User: A histidine sits in a loop amid the strands of a site on my target, an EfeO-type cupredoxin-like domain-containing protein from Lactobacillaceae.

The target sequence is: MSEKNEQVVTVDGKYEPNVLTFNQGDEAVLTFNRTSESGCLDAVQSHDFGFQAKLPLNEKVSFDIPTDKAGEFEFACGMNMVKGKIIIK

The starting nanobody is: EVQLVESGGGVVQPGRSLRLSCAASGFAFSHYYMSWVRQAPGKGLEWIGDIQAFGNTNYNPSLKSLVTISRDDSTNTLYLQMNSLRAEDTAIYYCAKTRYYDGGHIDLWGKGTLVTVSS

In silico complex, binder last:
């Protein structure tokens, strides 16, 4: 039975980790935990997955990630300059 | 329950304006891109437009001068403003939750609201 696969990105002037991997069929959850102030990193978005949010300091924000298709996909800061990668295999 | 419920449809005269609403419930509406699509009698689905990250809107070029999409995250409501309505705008209008990595996939459909443009 699949368990939820939650992976947490710490946002502290950068994404850490900035590459995350899920398996196809996972019930995948991506969580952002912003721990420092940054103008660019106060928001996250992903065109590929159709999500967006502001990231309040020290508040976790989570998104369900569809895992039906293998590939490499992107998330980025609000200015689309600092980027991360989601791999579904 | 996760739902999208459209409202504001009805019979309107050509040349008039109409604003449709879409009430979202059961998910974190403010976190997701949303779109409007419509289906006229005897035709396939037509993409109207979407509202993406942080208010960025994109429109079907053939409809761009006639429509405006907006959202109010405090009330979990998506809007479609339509102006200068024509008979060919008669359709069922749907709101949708959309992702793009699969060539534009609709994760969740609304129930639809009928707009009839008729004298």

How should I read the comparisons?

Reply: All structures and binding effects here are computed, and none comes from experiment. Each step is compared with the baseline, the best design so far. Numbering runs sequentially along each chain, without an antibody scheme.

User: What does Y33I+Y101S do?

Reply: It ranks far worse, with no reliable pose. At baseline, Y33 in CDR1 lies against target H47, G50 and F51, while Y101 in CDR3 touches target D48, F49, K69 and F73 and hydrogen-bonds to D68. Either loss could be responsible.

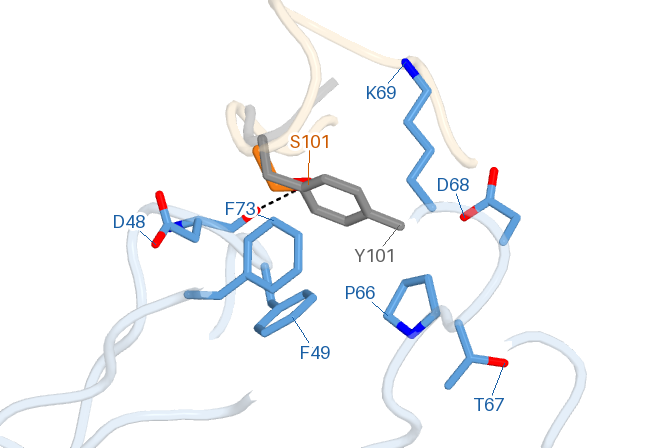
Y101S is shown near target F49, D68 and F73, with the old side chain gray, the new one orange and target residues blue. These views use one predicted model apiece and draw its polar contacts as dashes; some don't hold up in repeat predictions, and the text doesn't count them.

User: And R99A, in CDR3?

Reply: Computed binding goes down. Alanine cannot keep the arginine's salt bridge to target D68, a possible cause, though the variant's placement is uncertain.

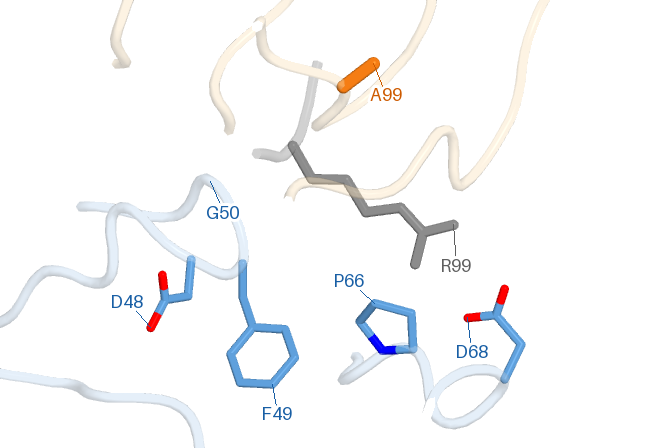
R99A is shown with target F49, P66 and D68.

User: What about Y33I alone?

Reply: The calculation strongly disfavors it and settles on no pose. Branched isoleucine probably cannot cover target H47, G50 and F51 as the flat ring does.

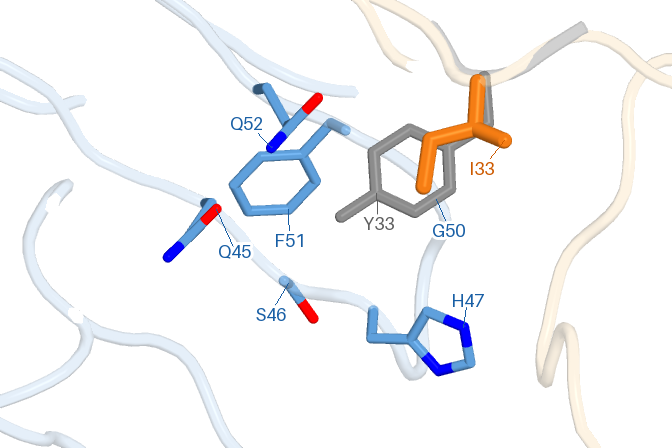
Y33I is shown with target H47, G50 and F51.

User: How does Q52H+F54D, in CDR2, fare?

Reply: It ranks worse, without a dependable structure. At baseline, binder Q52 hydrogen-bonds to target H47, and F54 rests on target A43, Q45, Q52 and A53. Burying a charge in place of the ring may be costly, but the two effects are not separated.

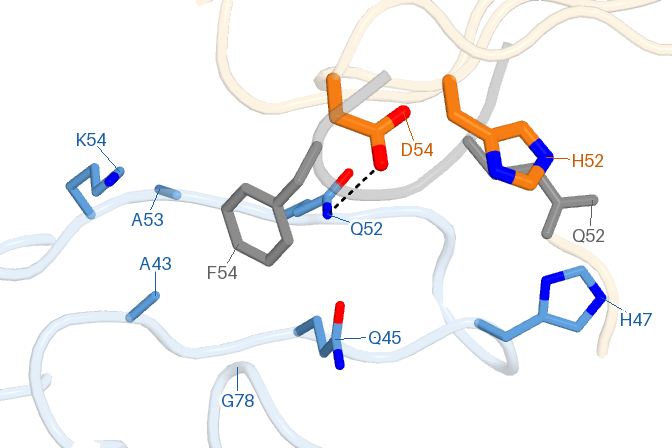
Q52H+F54D is shown with target A43, Q45, H47 and Q52.

User: What happens with Y33R?

Reply: It is predicted to destabilize the complex greatly, leaving the pose unresolved. Arginine is long enough, but a flexible, charged chain seems a poor replacement for a ring against target H47 and F51.

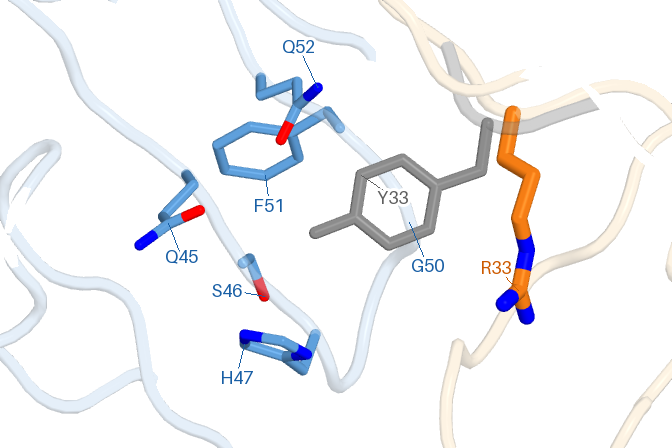
Y33R is shown beside target H47, G50 and F51.

User: And its neighbor, with Y32I?

Reply: Computed binding drops sharply. The tyrosine leans on target F51, so lost aromatic packing is plausible, although the variant cannot be placed reliably.

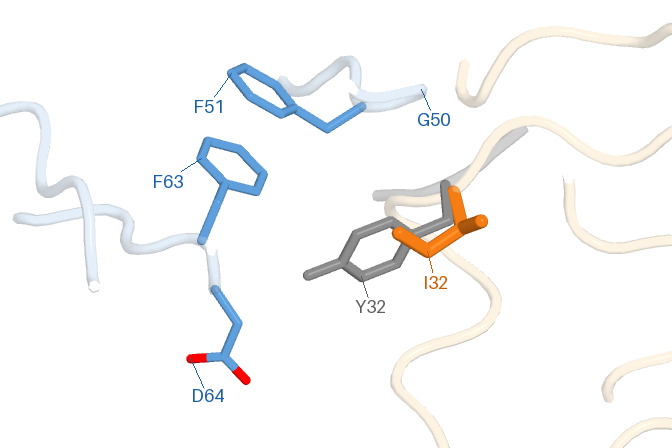
Y32I is shown with target F51, F63 and D64.

User: What does T98V do in CDR3?

Reply: It ranks far better and becomes the baseline. Threonine only grazes target G50, and valine only grazes F49 and G50. Nearby, binder Y100 leaves target H47 to rest on F49 and P66 and hydrogen-bond to the P66 backbone. Binder R99 and Y101 lose packing on target F49 and D48, respectively. Swapping a hydroxyl for a methyl may help by reshaping the loop.

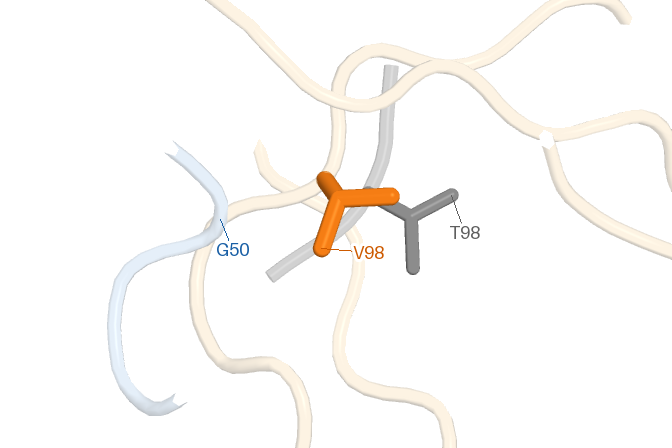
T98V is shown with target G50.

User: How does R99A fare on this baseline?

Reply: It is computed to be unfavorable. Alanine touches target F49 but gives up the contact with P66 and the salt bridge to D68. Binder Y100 also returns toward target H47, losing its F49 packing and P66 hydrogen bond, so the cost may be partly indirect.

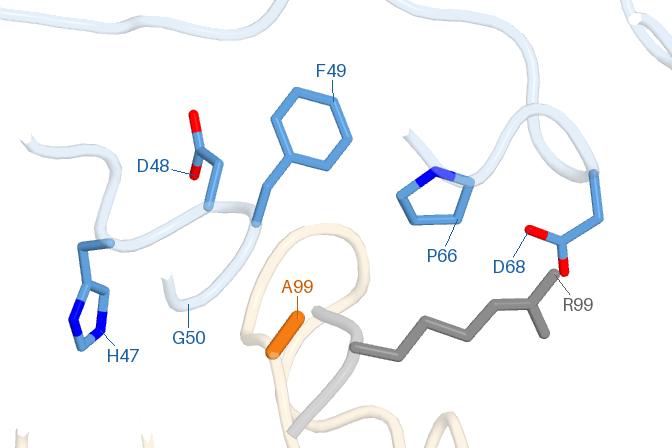
R99A is shown near target H47, F49, P66 and D68.

User: What about S30F+F54I?

Reply: The pair ranks far worse and yields no trustworthy pose. S30 in CDR1 only brushes target Q52, whereas F54 covers target A43, Q52, A53 and K54. Added bulk at one position or the missing ring at the other could explain it.

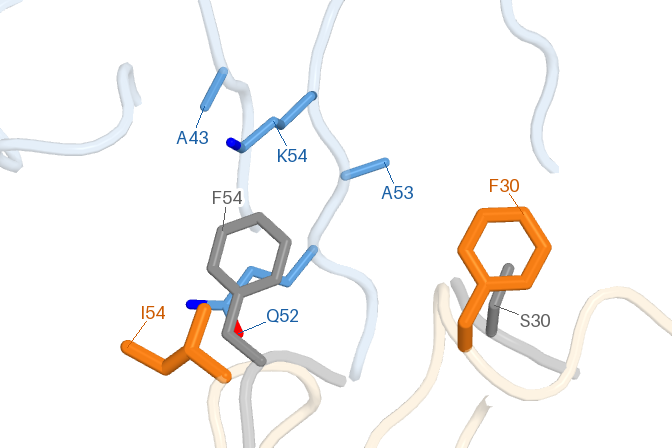
S30F+F54I is shown with target A43, Q52, A53 and K54.

User: And F54L by itself?

Reply: It is strongly disfavored by the calculation. Leucine keeps the backbone hydrogen bond to target Q52 and still touches Q52 and K54, but loses target A43 and A53. Binder Y33 also slips off target F51 and Q52. Hydrophobicity without the ring's breadth appears insufficient.

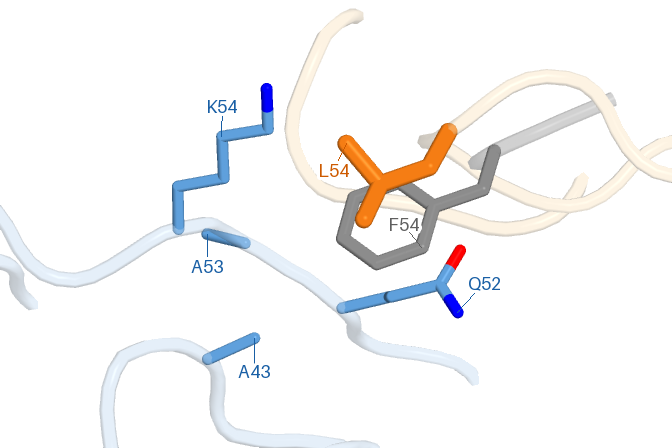
F54L is shown with target A43, Q52, A53 and K54.

User: What does Y33I do with V98 present?

Reply: Computed binding falls steeply, and no clear pose emerges. Here the tyrosine hydrogen-bonds to target H47 and lies across H47, G50, F51 and Q52. Isoleucine offers neither its hydroxyl nor its flat face.

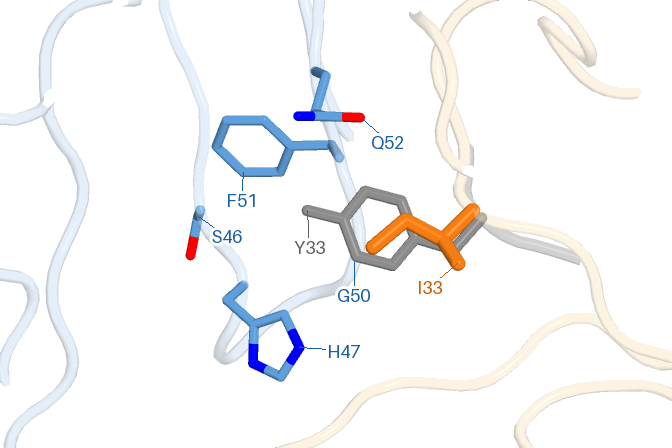
Y33I is shown among target H47, G50, F51 and Q52.

User: How about I106Y, in CDR3?

Reply: It is predicted to stabilize the complex and joins the baseline. Neither side chain contacts the target consistently. Binder Q52 gains a hydrogen bond to target Q52, while Y100 loses its bond to the target P66 backbone. These contacts do not clearly explain the gain.

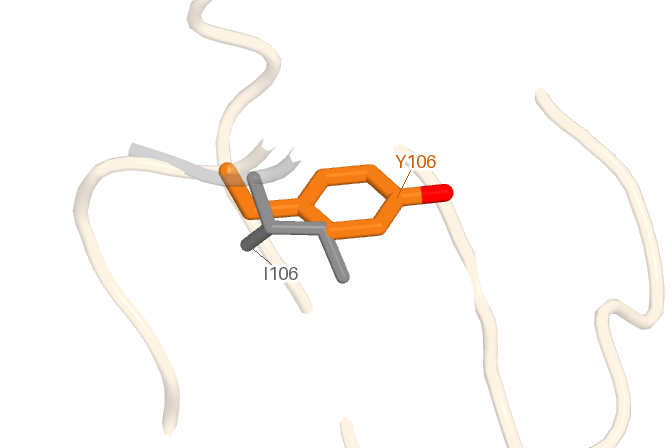
I106Y is shown with no target residue close enough to draw.

User: What happens with N56D+R99A?

Reply: The pair ranks better, and both substitutions are carried forward. Position 56 in CDR2 has no lasting target contact before or after. A99 still touches target P66, without the D68 salt bridge, and binder Y100 regains its bond to the P66 backbone. R99A alone is unfavorable on earlier baselines, but those also lack Y106, so N56D cannot be given the credit.

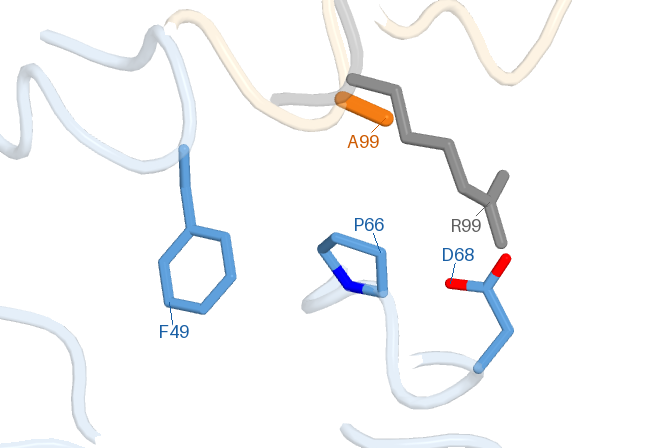
R99A is shown beside target F49, P66 and D68.

User: And Y33R+Y100S?

Reply: This step is computed to be highly unfavorable, with no settled pose. Besides the Y33 ring, it removes the Y100 side chain, which nestles against target F49, P66, K69 and F73 and hydrogen-bonds to P66 and D68. Serine is probably too short for that, though Y33R alone is already very costly in the starting design.

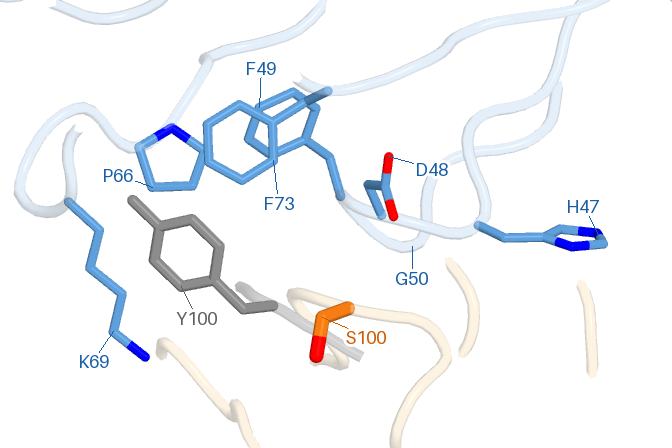
Y100S is shown with target F49, P66, K69 and F73.

User: What does A53D do in CDR2?

Reply: It ranks far worse. The binder's alanine sits against target Q52 and makes a backbone hydrogen bond to it. The variant's pose is uncertain, but a larger, charged group may not fit there.

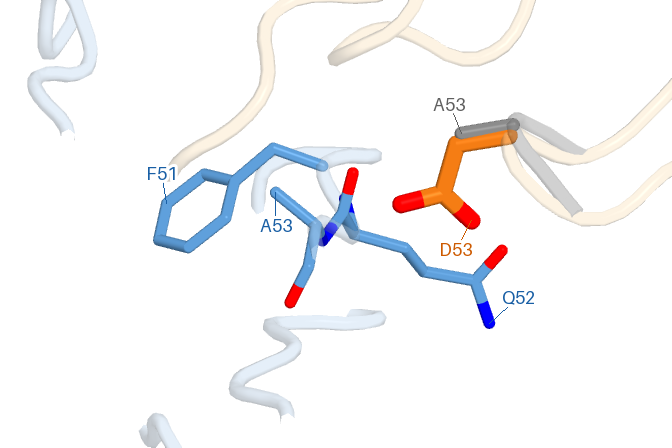
A53D is overlaid on the earlier design's pose, with target F51, Q52 and A53.

User: How does F54L fare now?

Reply: Computed binding goes down a long way. Leucine retains only packing on target Q52, losing the backbone hydrogen bond and target A43, A53 and K54. Binder Y33 and Q52 lose contacts too, suggesting that the ring supports its neighbors.

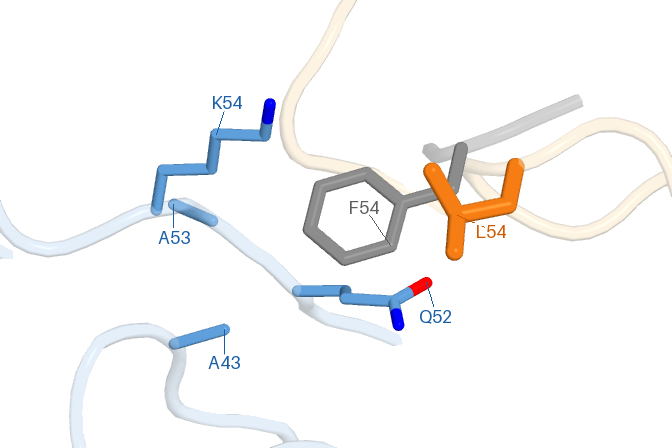
F54L is shown against target A43, Q52, A53 and K54.

User: What about Y33K?

Reply: The calculation heavily disfavors it and gives no reliable placement. Like arginine, lysine presumably cannot reproduce the tyrosine's fit over target H47, G50, F51 and Q52.

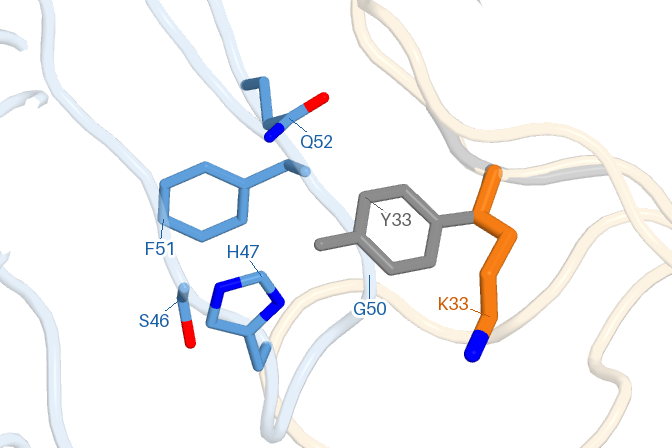
Y33K is overlaid on the earlier design's pose, with target H47, G50, F51 and Q52.

User: And Y32L?

Reply: It ranks worse. Tyrosine presses on target F51 and hydrogen-bonds to the D64 backbone, whereas leucine only skims G50 and F51. Both ring and hydroxyl may contribute.

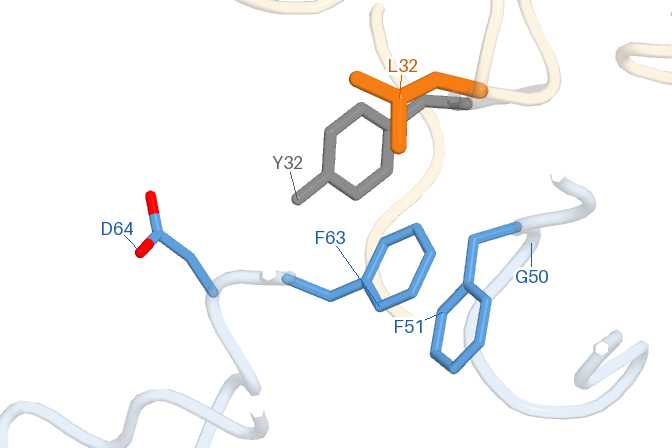
Y32L is shown with target G50, F51 and D64.

User: Which design ranks highest overall?

Reply: The one carrying N56D+T98V+R99A+I106Y, which ranks far better than the start and has a confidently predicted interface.

Its sequence is: EVQLVESGGGVVQPGRSLRLSCAASGFAFSHYYMSWVRQAPGKGLEWIGDIQAFGDTNYNPSLKSLVTISRDDSTNTLYLQMNSLRAEDTAIYYCAKVAYYDGGHYDLWGKGTLVTVSS

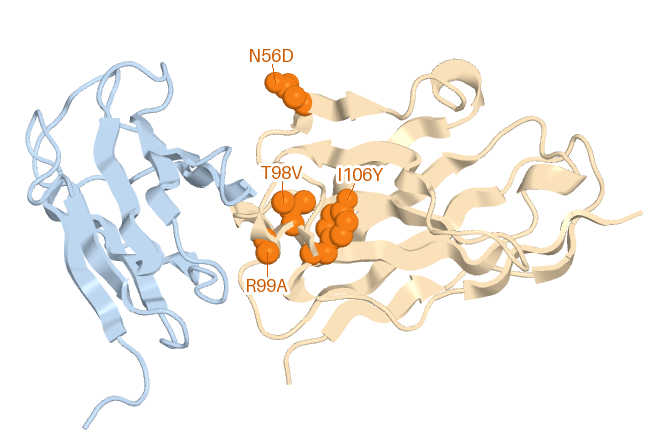
The final complex is shown with the target pale blue, the binder pale orange and the side chains of N56D+T98V+R99A+I106Y as orange spheres.

User: What does this target want from a binder?

Reply: The predictions favor aromatic side chains around a backbone pairing, in which binder H31 and Y33 bond to target Q52 and G50. They prefer tyrosine at 33 over target H47 and F51, tyrosine at 32 between target F51 and D64, and phenylalanine at 54 across target A43 and Q52 to K54, with a small alanine beside it at 53.

In CDR3, Y100 covers target F49, P66, K69 and F73, and Y101 meets target H47 and D48, though neither tyrosine is substituted alone. Valine at 98 and tyrosine at 106 are favored despite little direct contact, while alanine at 99 is favored only alongside D56, on the Y106 baseline.

The predictions argue against aliphatic replacements for the rings at 32, 33 and 54, positive charge at 33, and aspartate at 53.